# Designing an antibody against IbaG

A lone tyrosine is the only aromatic residue in this largely helical site on acid stress protein IbaG from Buchnera aphidicola. The binder is an antibody Fv. All structures and binding effects here come from computer prediction, not from laboratory tests.

Target: MKLLHTEIKNILKNKLLLKEIIIKGFEKNIEIIAIGQIFLNLKQVQRQKIIYAPLMKYFENNDIHSICIEAYTLKEWSKIQKKM

Starting design: VH: EVQLQQSGPELVQPGASVKISCKTSGYLFVVYKMHWVKQSHGKSLEWIGGIYPVDGQTSYKQSFKDKATLTVDKSSSTAYMELNSLTSEDSAVYYCATGDFEYWGQGTLVTVSA VL: DILLTQSPAILSVSPGERVSFSCRASQSVGTNLHWFQQRINGSPRLLIEYARFRQSGIPSRFSGSGSGTDFTLTINSVESEDIADYYCQQSQSLPLTFGSGTKLEIK

Structure prediction before any mutation:
């Protein structure tokens, strides 16, 4: 599972400018929190498409069963951390 | 359809500068980084550097740090590479490519005449 | 800088043969190794990303394998349209680097 998390992190870092990527999960069920200015003025559905599109190949080969994505701007993330 | 359309060939004299454009369409330009690659005649590919359009952050191969300058214009979805102080060693085909190298421009031939 | 060594420099095979291209990295790149095809007068074309994932539109006769330092691109039945130069490229660390290439010829 750490190897899969490392691969996912590398894919996203190679393609996107993200301030922070947090990957969690157990076995083939992955949770991703992505923070970056690239999400500014994008709706949540567009943000999630940006993150999961490069990962679709992992669903096709059964390395991943589910992905839960949270995508925030830096400002949005700062507000979330203040509220707990 | 994703397209990366580069500016046309350049014939320049030693010591001059050239600025190559890479106009993009069909994808979210601001979201994805852009790479530039050099290919000298009969040689392999050499990464020059990359730029993130969202904030203009760049990275360069050390040997190109004083040779190339990467910029973007977000309003026109266009990336630029300027090469300065040209010598015959800079004669090559130059490519722009998306950050995953899935899409490439057609290449721009730069010829530096003696 | 991570050096990518491709061997051999030239592969000459008959149509329908299986061919394998080798790429060795000077240090581990994990699975951050990608394969490109470049036909004469063409731009590079991404074939395989992250060692094993075939790009959309790439024929199933192309496959990739490996991790760490040793990587292989395989064409299980070569066709005349496969005549090209083949390059590996690593994205583990900056600067990004390409191999010197292997030229595929058809006898």
């Amino acid at each position: 599972m750490k190897l899969l998390h490392t691969e996912i992190k590398n894919i996203l870092k190679n393609k996107l400018l993200l301030k922070e990527i947090i990957i969690k999960g157990f076995e083939k069920n992955i949770e991703i929190i992505a923070i970056g200015q690239i999400f500014l003025n994008l709706k949540q559905v567009q943000r999630q498409k940006i993150i999961y599109a490069p990962l679709m190949k992992y669903f096709e080969n059964n390395d991943i069963h589910s992905i839960c994505i949270e995508a925030y701007t830096l400002k949005e993330w700062s507000k979330i951390q203040k509220k707990m | 359809e994703v397209q990366l359309q580069q500016s046309g060939p350049e014939l320049v004299q030693p010591g001059a500068s050239v600025k190559i454009s890479c106009k993009t369409s069909g994808y979210l330009f601001v979201v994805y980084k852009m790479h530039w690659v050099k290919q000298s005649h009969g040689k392999s590919l050499e990464w020059i550097g990359g730029i993130y359009p969202v904030d203009g952050q760049t990275s360069y191969k050390q040997s190109f740090k004083d040779k190339a300058t990467l910029t973007v214009d977000k309003s026109s979805s266009t990336a630029y590479m300027e090469l300065n102080s040209l010598t015959s060693e800079d004669s090559a085909v130059y490519y722009c490519a998306t950050g995953d190298f899935e899409y490439w421009g057609q290449g721009t031939l730069v010829t530096v005449s003696a | 800088d991570i050096l990518l060594t491709q061997s051999p420099a030239i592969l000459s095979v008959s149509p329908g043969e299986r061919v394998s291209f080798s790429c060795r990295a000077s240090q581990s790149v994990g699975t951050n190794l990608h394969w490109f095809q470049q036909r004469i007068n063409g731009s590079p074309r991404l074939l395989i990303e992250y060692a094993r994932f075939r790009q959309s539109g790439i024929p199933s006769r192309f496959s990739g394998s490996g991790s760490g330092t040793d990587f292989t691109l395989t064409i299980n039945s070569v066709e005349s349209e496969d005549i090209a130069d083949y390059y590996c490229q690593q994205s583990q660390s900056l600067p990004l680097t390409f191999g010197s290439g292997t030229k595929l010829e058809i006898k």

H: and L: mark the binder's heavy and light chains, each numbered sequentially; unprefixed residues are the target's. Each step makes its swaps on the working design, the best so far, and is judged against it.

## Step 1

H:Tyr52 rests on Leu17, and L:Phe53 on Lys57 and Tyr58. How does H:Tyr52Arg + L:Phe53Ile compare in affinity?

Result: It is predicted to fall far short. Both new residues keep those partners, but L:Ser91 loses its hydrogen bond to Asn14. A charged arginine may suit the greasy Leu17 poorly.

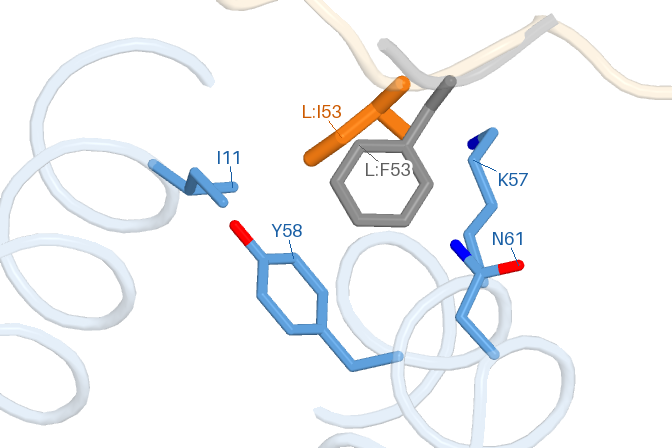
L:Phe53Ile near Lys57 and Tyr58, with the old side chain gray, the new one orange and target residues blue. Dashes in these pictures mark polar contacts in a single prediction; the discussion ignores those that don't recur across predictions.

## Step 2

H:Tyr52 touches Leu17, while H:Val54 spans Leu17, Gln37 and Ile38. H:Gly99 grazes Asn14, and L:Arg52 pairs with Asp63. Does H:Tyr52His + H:Val54Ile + H:Gly99Leu + L:Arg52Pro lose or gain affinity?

Result: It loses a great deal, by prediction. H:Ile54 retains only Ile38, H:Leu99 merely brushes Lys15, and proline gives up the salt bridge. Any of these could contribute.

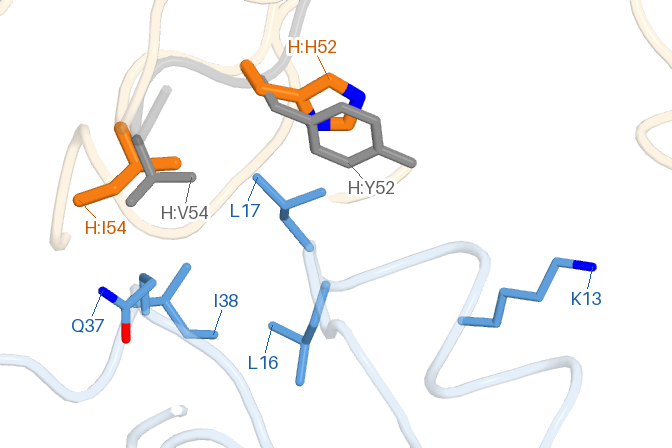
H:Val54Ile + H:Tyr52His beside Leu17, Gln37 and Ile38.

## Step 3

H:Tyr52 and H:Val54 share Leu17, the valine also reaching Gln37 and Ile38. Does H:Tyr52Leu + H:Val54Thr raise binding?

Result: It doesn't; it lowers predicted binding. Leucine still meets Leu17, but threonine holds only Ile38. The pair probably covers this hydrophobic patch less well.

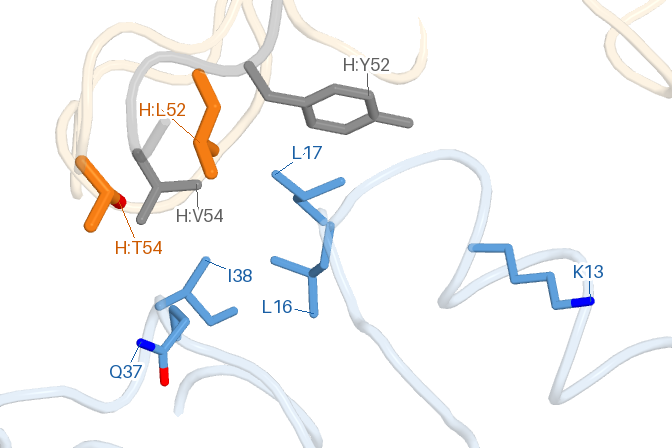
H:Val54Thr + H:Tyr52Leu beside Leu17, Gln37 and Ile38.

## Step 4

H:Lys33 only skims Lys13, Asn14 and Lys15, and H:Asp55 skims Leu17. Does H:Lys33Arg + H:Asp55Tyr reduce affinity?

Result: No, predicted affinity increases, and this becomes the working design. The pose shifts. H:Arg33 lies against Lys15 with a backbone-to-backbone hydrogen bond, while H:Tyr55 rests on Gln37 and bonds to its backbone. Turning two marginal contacts into close ones plausibly explains the gain.

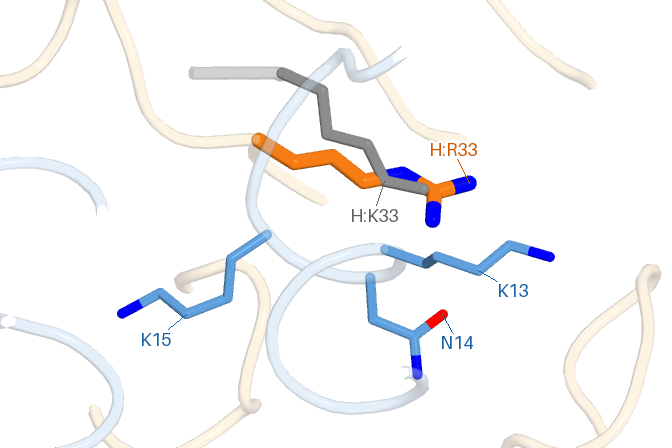
H:Lys33Arg alongside Lys13, Asn14 and Lys15.

## Step 5

Framework residue L:Glu49 bonds to Lys57 and Tyr58, and L:Tyr50 covers Glu7, Asn10 and Ile11. L:Phe53 touches Met1, Leu3 and Tyr58, and L:Ser91 grazes Asn14. Does L:Glu49Leu + L:Tyr50Arg + L:Phe53Leu + L:Ser91Tyr bind less well?

Result: Yes, far less well in the model. L:Arg50 pairs with Glu7, but L:Leu53 keeps only Tyr58, and Lys57 loses its salt bridges to both L:Glu49 and H:Glu102. The new bonds apparently cannot repay the losses.

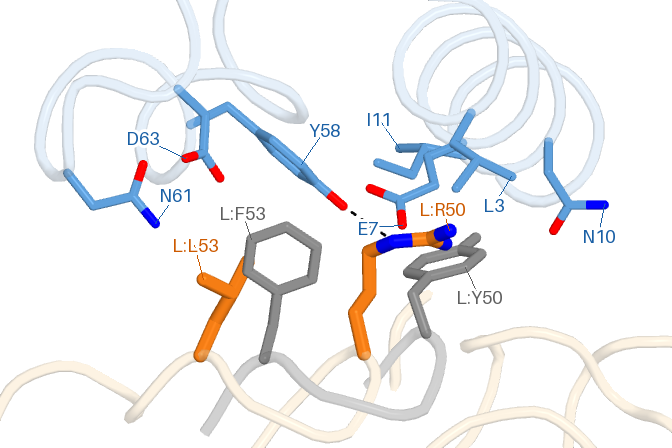
L:Tyr50Arg + L:Phe53Leu near Glu7, Ile11 and Tyr58.

## Step 6

H:Arg33 holds Lys15, H:Gln57 touches Leu17, H:Glu102 pairs with Lys57, and L:Arg52 engages Met1, Lys2 and Glu7. How does H:Arg33Ala + H:Gln57Tyr + H:Glu102Asp + L:Arg52Lys look for binding?

Result: Poor; predicted binding deteriorates sharply. No reliable pose emerges, so contacts cannot explain it. Even swaps that conserve charge alter reach, which may matter here.

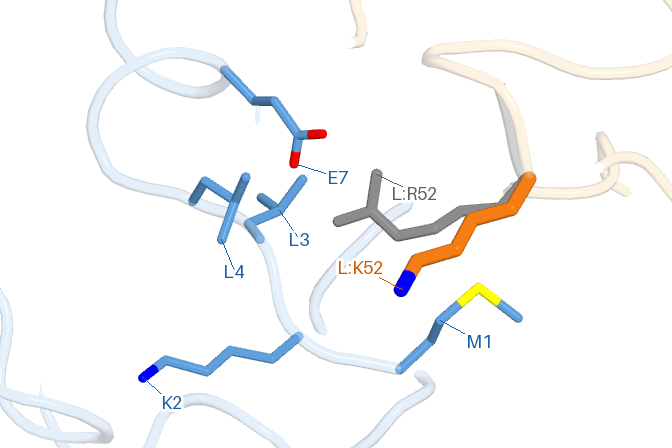
L:Arg52Lys laid onto the earlier design's pose, near Met1, Lys2 and Glu7.

## Step 7

H:Leu28 brushes Ile50, and L:Phe53 meets Met1, Leu3 and Tyr58. How does H:Leu28Phe + L:Phe53Ile compare with the working design?

Result: Its computed affinity falls far short. H:Phe28 settles on Ile50, and L:Ile53 on Lys57 and Tyr58. However, H:Tyr55 loses its bond to Gln37 and H:Asp100 its salt bridge to Lys15, suggesting that the new packing disturbs contacts elsewhere.

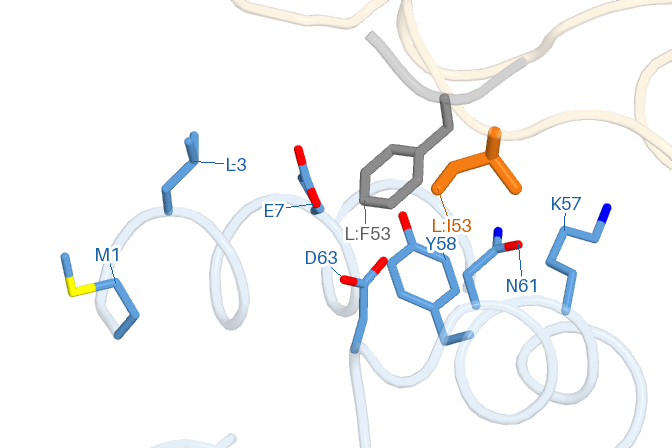
L:Phe53Ile among Leu3, Lys57 and Tyr58.

## Step 8

H:Tyr52 covers Leu16 and Leu17 and bonds to the Lys13 backbone. L:Asn32 grazes Asn10, L:Tyr50 spans Glu7, Asn10 and Ile11, and L:Arg52 pairs with Glu7. Does H:Tyr52Glu + L:Asn32Arg + L:Tyr50Ser + L:Arg52Ile lose or gain affinity?

Result: A heavy loss is predicted, with no dependable pose to inspect. Removing two rings and a salt-bridging arginine together is a plausible cause.

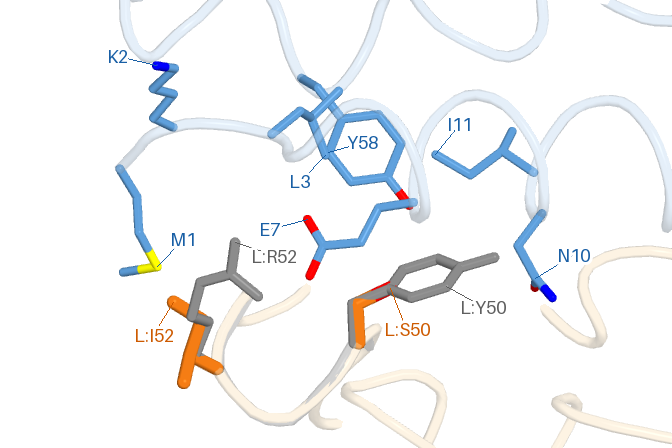
L:Tyr50Ser + L:Arg52Ile laid onto the earlier design's pose, near Glu7, Asn10 and Ile11.

## Step 9

H:Tyr52 still lies on Leu16 and Leu17 and bonds to the Lys13 backbone, while L:Asn32 grazes Asn10. Does H:Tyr52Phe + L:Asn32Ser raise binding?

Result: It does, by prediction, and both swaps enter the working design. Phenylalanine keeps the two leucines without the hydrogen bond, and serine remains marginal. The ring seems to matter more than its hydroxyl, though the contacts do not explain the gain.

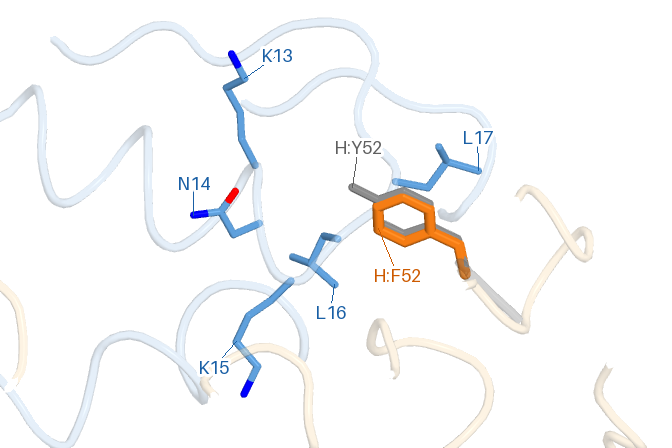
H:Tyr52Phe near Lys13, Leu16 and Leu17.

## Step 10

H:Leu28 and H:Val31 touch Ile50, the valine also meeting Leu16. H:Tyr32 covers Lys15, Leu16 and Pro54 and bonds to the Ile50 backbone. L:Ser91 bonds to Asn10. Does H:Leu28His + H:Val31Asp + H:Tyr32Glu + L:Ser91Ala reduce affinity?

Result: Yes, modelled affinity drops steeply. H:Glu32 pairs with Lys15, but neither acid touches Leu16, and the Pro54 contact disappears. Charged groups probably suit this nonpolar surface badly.

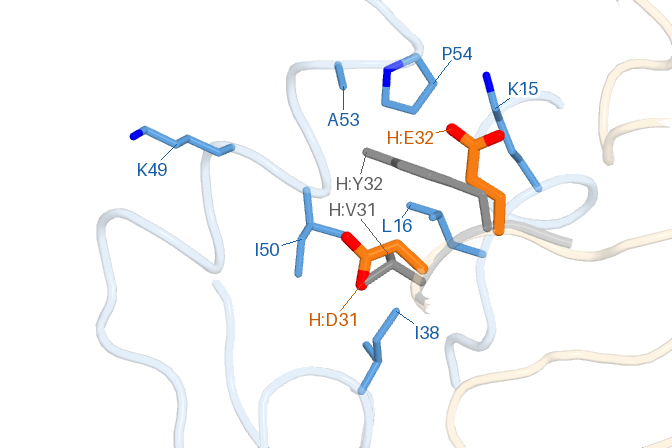
H:Tyr32Glu + H:Val31Asp among Lys15, Leu16, Ile50 and Pro54.

## Step 11

H:Phe52 covers Leu16 and Leu17, and H:Gly99 skims Asn14 and Lys15. L:Tyr50 spans Glu7, Asn10, Ile11 and Tyr58, while L:Phe53 meets Met1, Leu3 and Tyr58. Does H:Phe52Leu + H:Gly99Arg + L:Tyr50Arg + L:Phe53Tyr bind less well?

Result: Yes, it is expected to bind much less well. The pose is too uncertain to read, but two rings are gone, and arginine might repel Lys15.

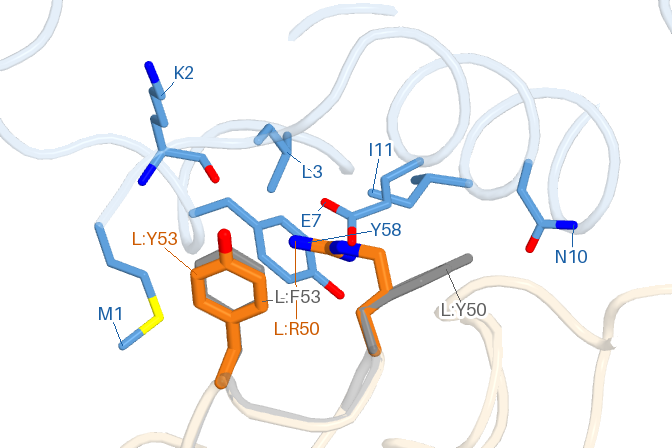
L:Tyr50Arg + L:Phe53Tyr laid onto the earlier design's pose, near Glu7, Ile11 and Tyr58.

## Step 12

H:Gly99 skims Asn14 and Lys15, and H:Asp100 forms salt bridges with Lys15 and Lys57. How does H:Gly99Trp + H:Asp100Tyr look for binding?

Result: Poor; computed binding deteriorates greatly. Tryptophan reaches Lys15, Ala53 and Pro54, and tyrosine meets Asn14 and Lys15. Both of the aspartate's salt bridges vanish, and H:Tyr32 leaves Lys15. Two large rings may crowd this part of CDR-H3.

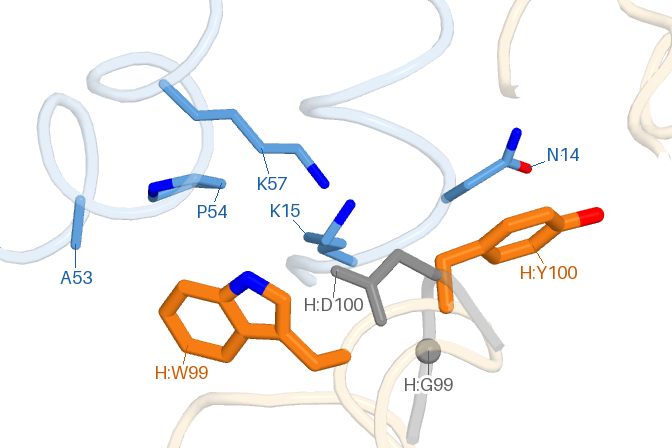
H:Asp100Tyr + H:Gly99Trp near Lys15, Pro54 and Lys57.

## Step 13

H:Val31 touches Leu16 and Ile50, and L:Phe53 touches Met1, Leu3 and Tyr58. How does H:Val31Phe + L:Phe53Ile compare in affinity?

Result: It closely matches the working design in the prediction and is not kept. H:Phe31 trades Leu16 for Ile38 and Leu42, while L:Ile53 holds only Tyr58. Gains and losses may cancel. Evidently L:Phe53Ile is not always costly, so it cannot simply be blamed for steps 1 and 7.

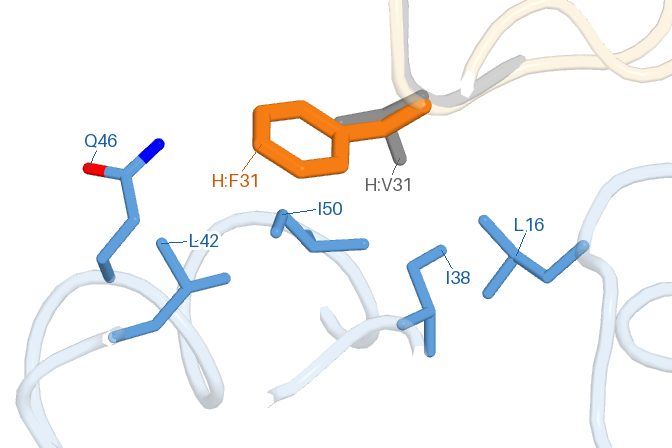
H:Val31Phe among Leu16, Ile38, Leu42 and Ile50.

## Step 14

H:Phe52 covers Leu16 and Leu17, and H:Asp100 pairs with Lys15 and Lys57. L:Tyr50 lies over Ile11 and, like L:Ser91, bonds to Asn10. Does H:Phe52Asn + H:Asp100Asn + L:Tyr50Trp + L:Ser91Ala lose or gain affinity?

Result: It loses substantial predicted affinity and yields no trustworthy pose. A small polar residue facing two leucines is one suspect.

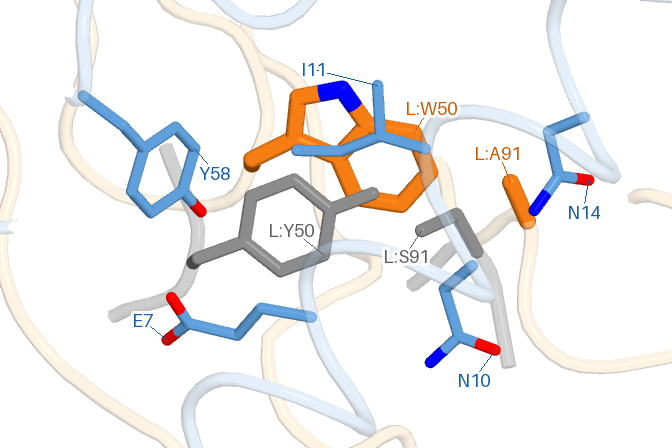
L:Tyr50Trp + L:Ser91Ala laid onto the earlier design's pose, near Asn10, Ile11 and Asn14.

## Step 15

H:Leu28 touches Ile50, and H:Asp100 bridges Lys15 and Lys57. L:Tyr50 bonds to Asn10 and the Ile11 backbone, and L:Phe53 meets Met1, Leu3 and Tyr58. Does H:Leu28Asn + H:Asp100Gln + L:Tyr50Phe + L:Phe53Met raise binding?

Result: It does in the model, and all four swaps join the working design. H:Asn28 hardly reaches Ile50, and H:Gln100 lies against Lys15. L:Phe50 covers Glu7, Asn10 and Ile11, while L:Met53 meets Lys57 and Tyr58. The contacts offer no clear cause, but the aspartate's salt bridges and the tyrosine's hydrogen bonds appear dispensable here.

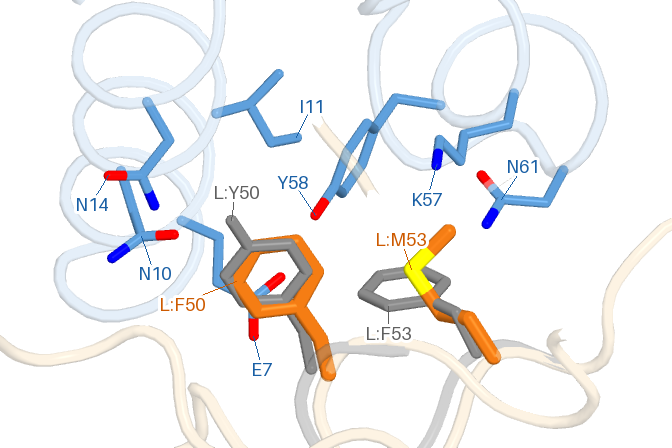
L:Tyr50Phe + L:Phe53Met near Asn10, Ile11, Lys57 and Tyr58.

## Step 16

H:Tyr55 rests on Leu17 and Gln37, bonding to the latter's backbone, and L:Phe50 covers Glu7, Asn10 and Ile11. Does H:Tyr55Lys + L:Phe50Leu reduce affinity?

Result: Yes, predicted affinity decreases. Lysine keeps only Leu17, leucine meets Ile11 and Tyr58, and L:Ser91 loses its bonds to Asn10. Flat rings probably cover these surfaces better.

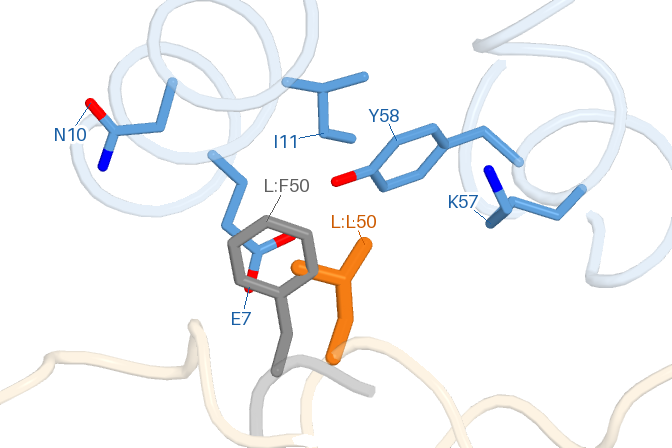
L:Phe50Leu near Glu7, Asn10, Ile11 and Tyr58.

## The final design

The best design is that of step 15, which carries the swaps from steps 4, 9 and 15. It is predicted to bind far better than the start, with a confidently modelled interface.

Final design: VH: EVQLQQSGPELVQPGASVKISCKTSGYNFVVYRMHWVKQSHGKSLEWIGGIFPVYGQTSYKQSFKDKATLTVDKSSSTAYMELNSLTSEDSAVYYCATGQFEYWGQGTLVTVSA VL: DILLTQSPAILSVSPGERVSFSCRASQSVGTSLHWFQQRINGSPRLLIEFARMRQSGIPSRFSGSGSGTDFTLTINSVESEDIADYYCQQSQSLPLTFGSGTKLEIK

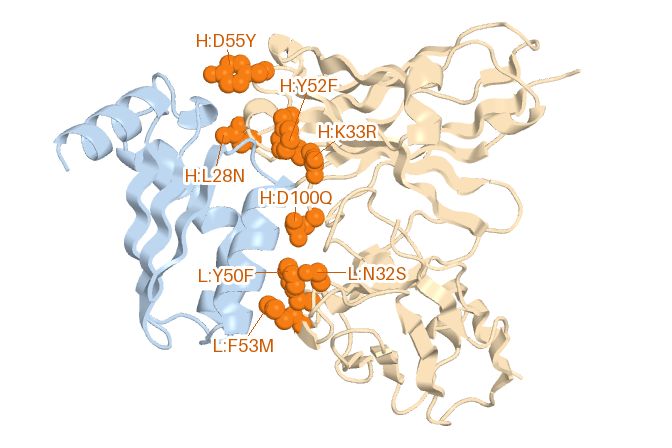
The whole final complex, target pale blue and binder pale orange, with side chains that differ from the start as orange spheres.

## What this target wants

Because swaps always come in groups, these preferences are inferences. On the heavy chain, the predictions favor rings and nonpolar side chains around Leu16, Leu17 and Ile50: H:Phe52, H:Tyr32, H:Val31 and H:Val54, with H:Tyr55 reaching Gln37. Lys15 is held by H:Arg33, H:Gln100 and a salt bridge from H:Glu102.

On the light chain, they favor L:Phe50 over Ile11, flexible L:Met53 against Lys57 and Tyr58, and serines at L:32 and L:91 bonding to Asn10. L:Glu49 and L:Arg52 supply opposite charges to Lys57 and Glu7.

The predictions disfavor designs that replace H:Gly99 with something bulky, put acids at H:31 and H:32, or use anything tried other than phenylalanine or tyrosine at H:52 and L:50. An added salt bridge does not guarantee better predicted binding, especially when existing packing is lost.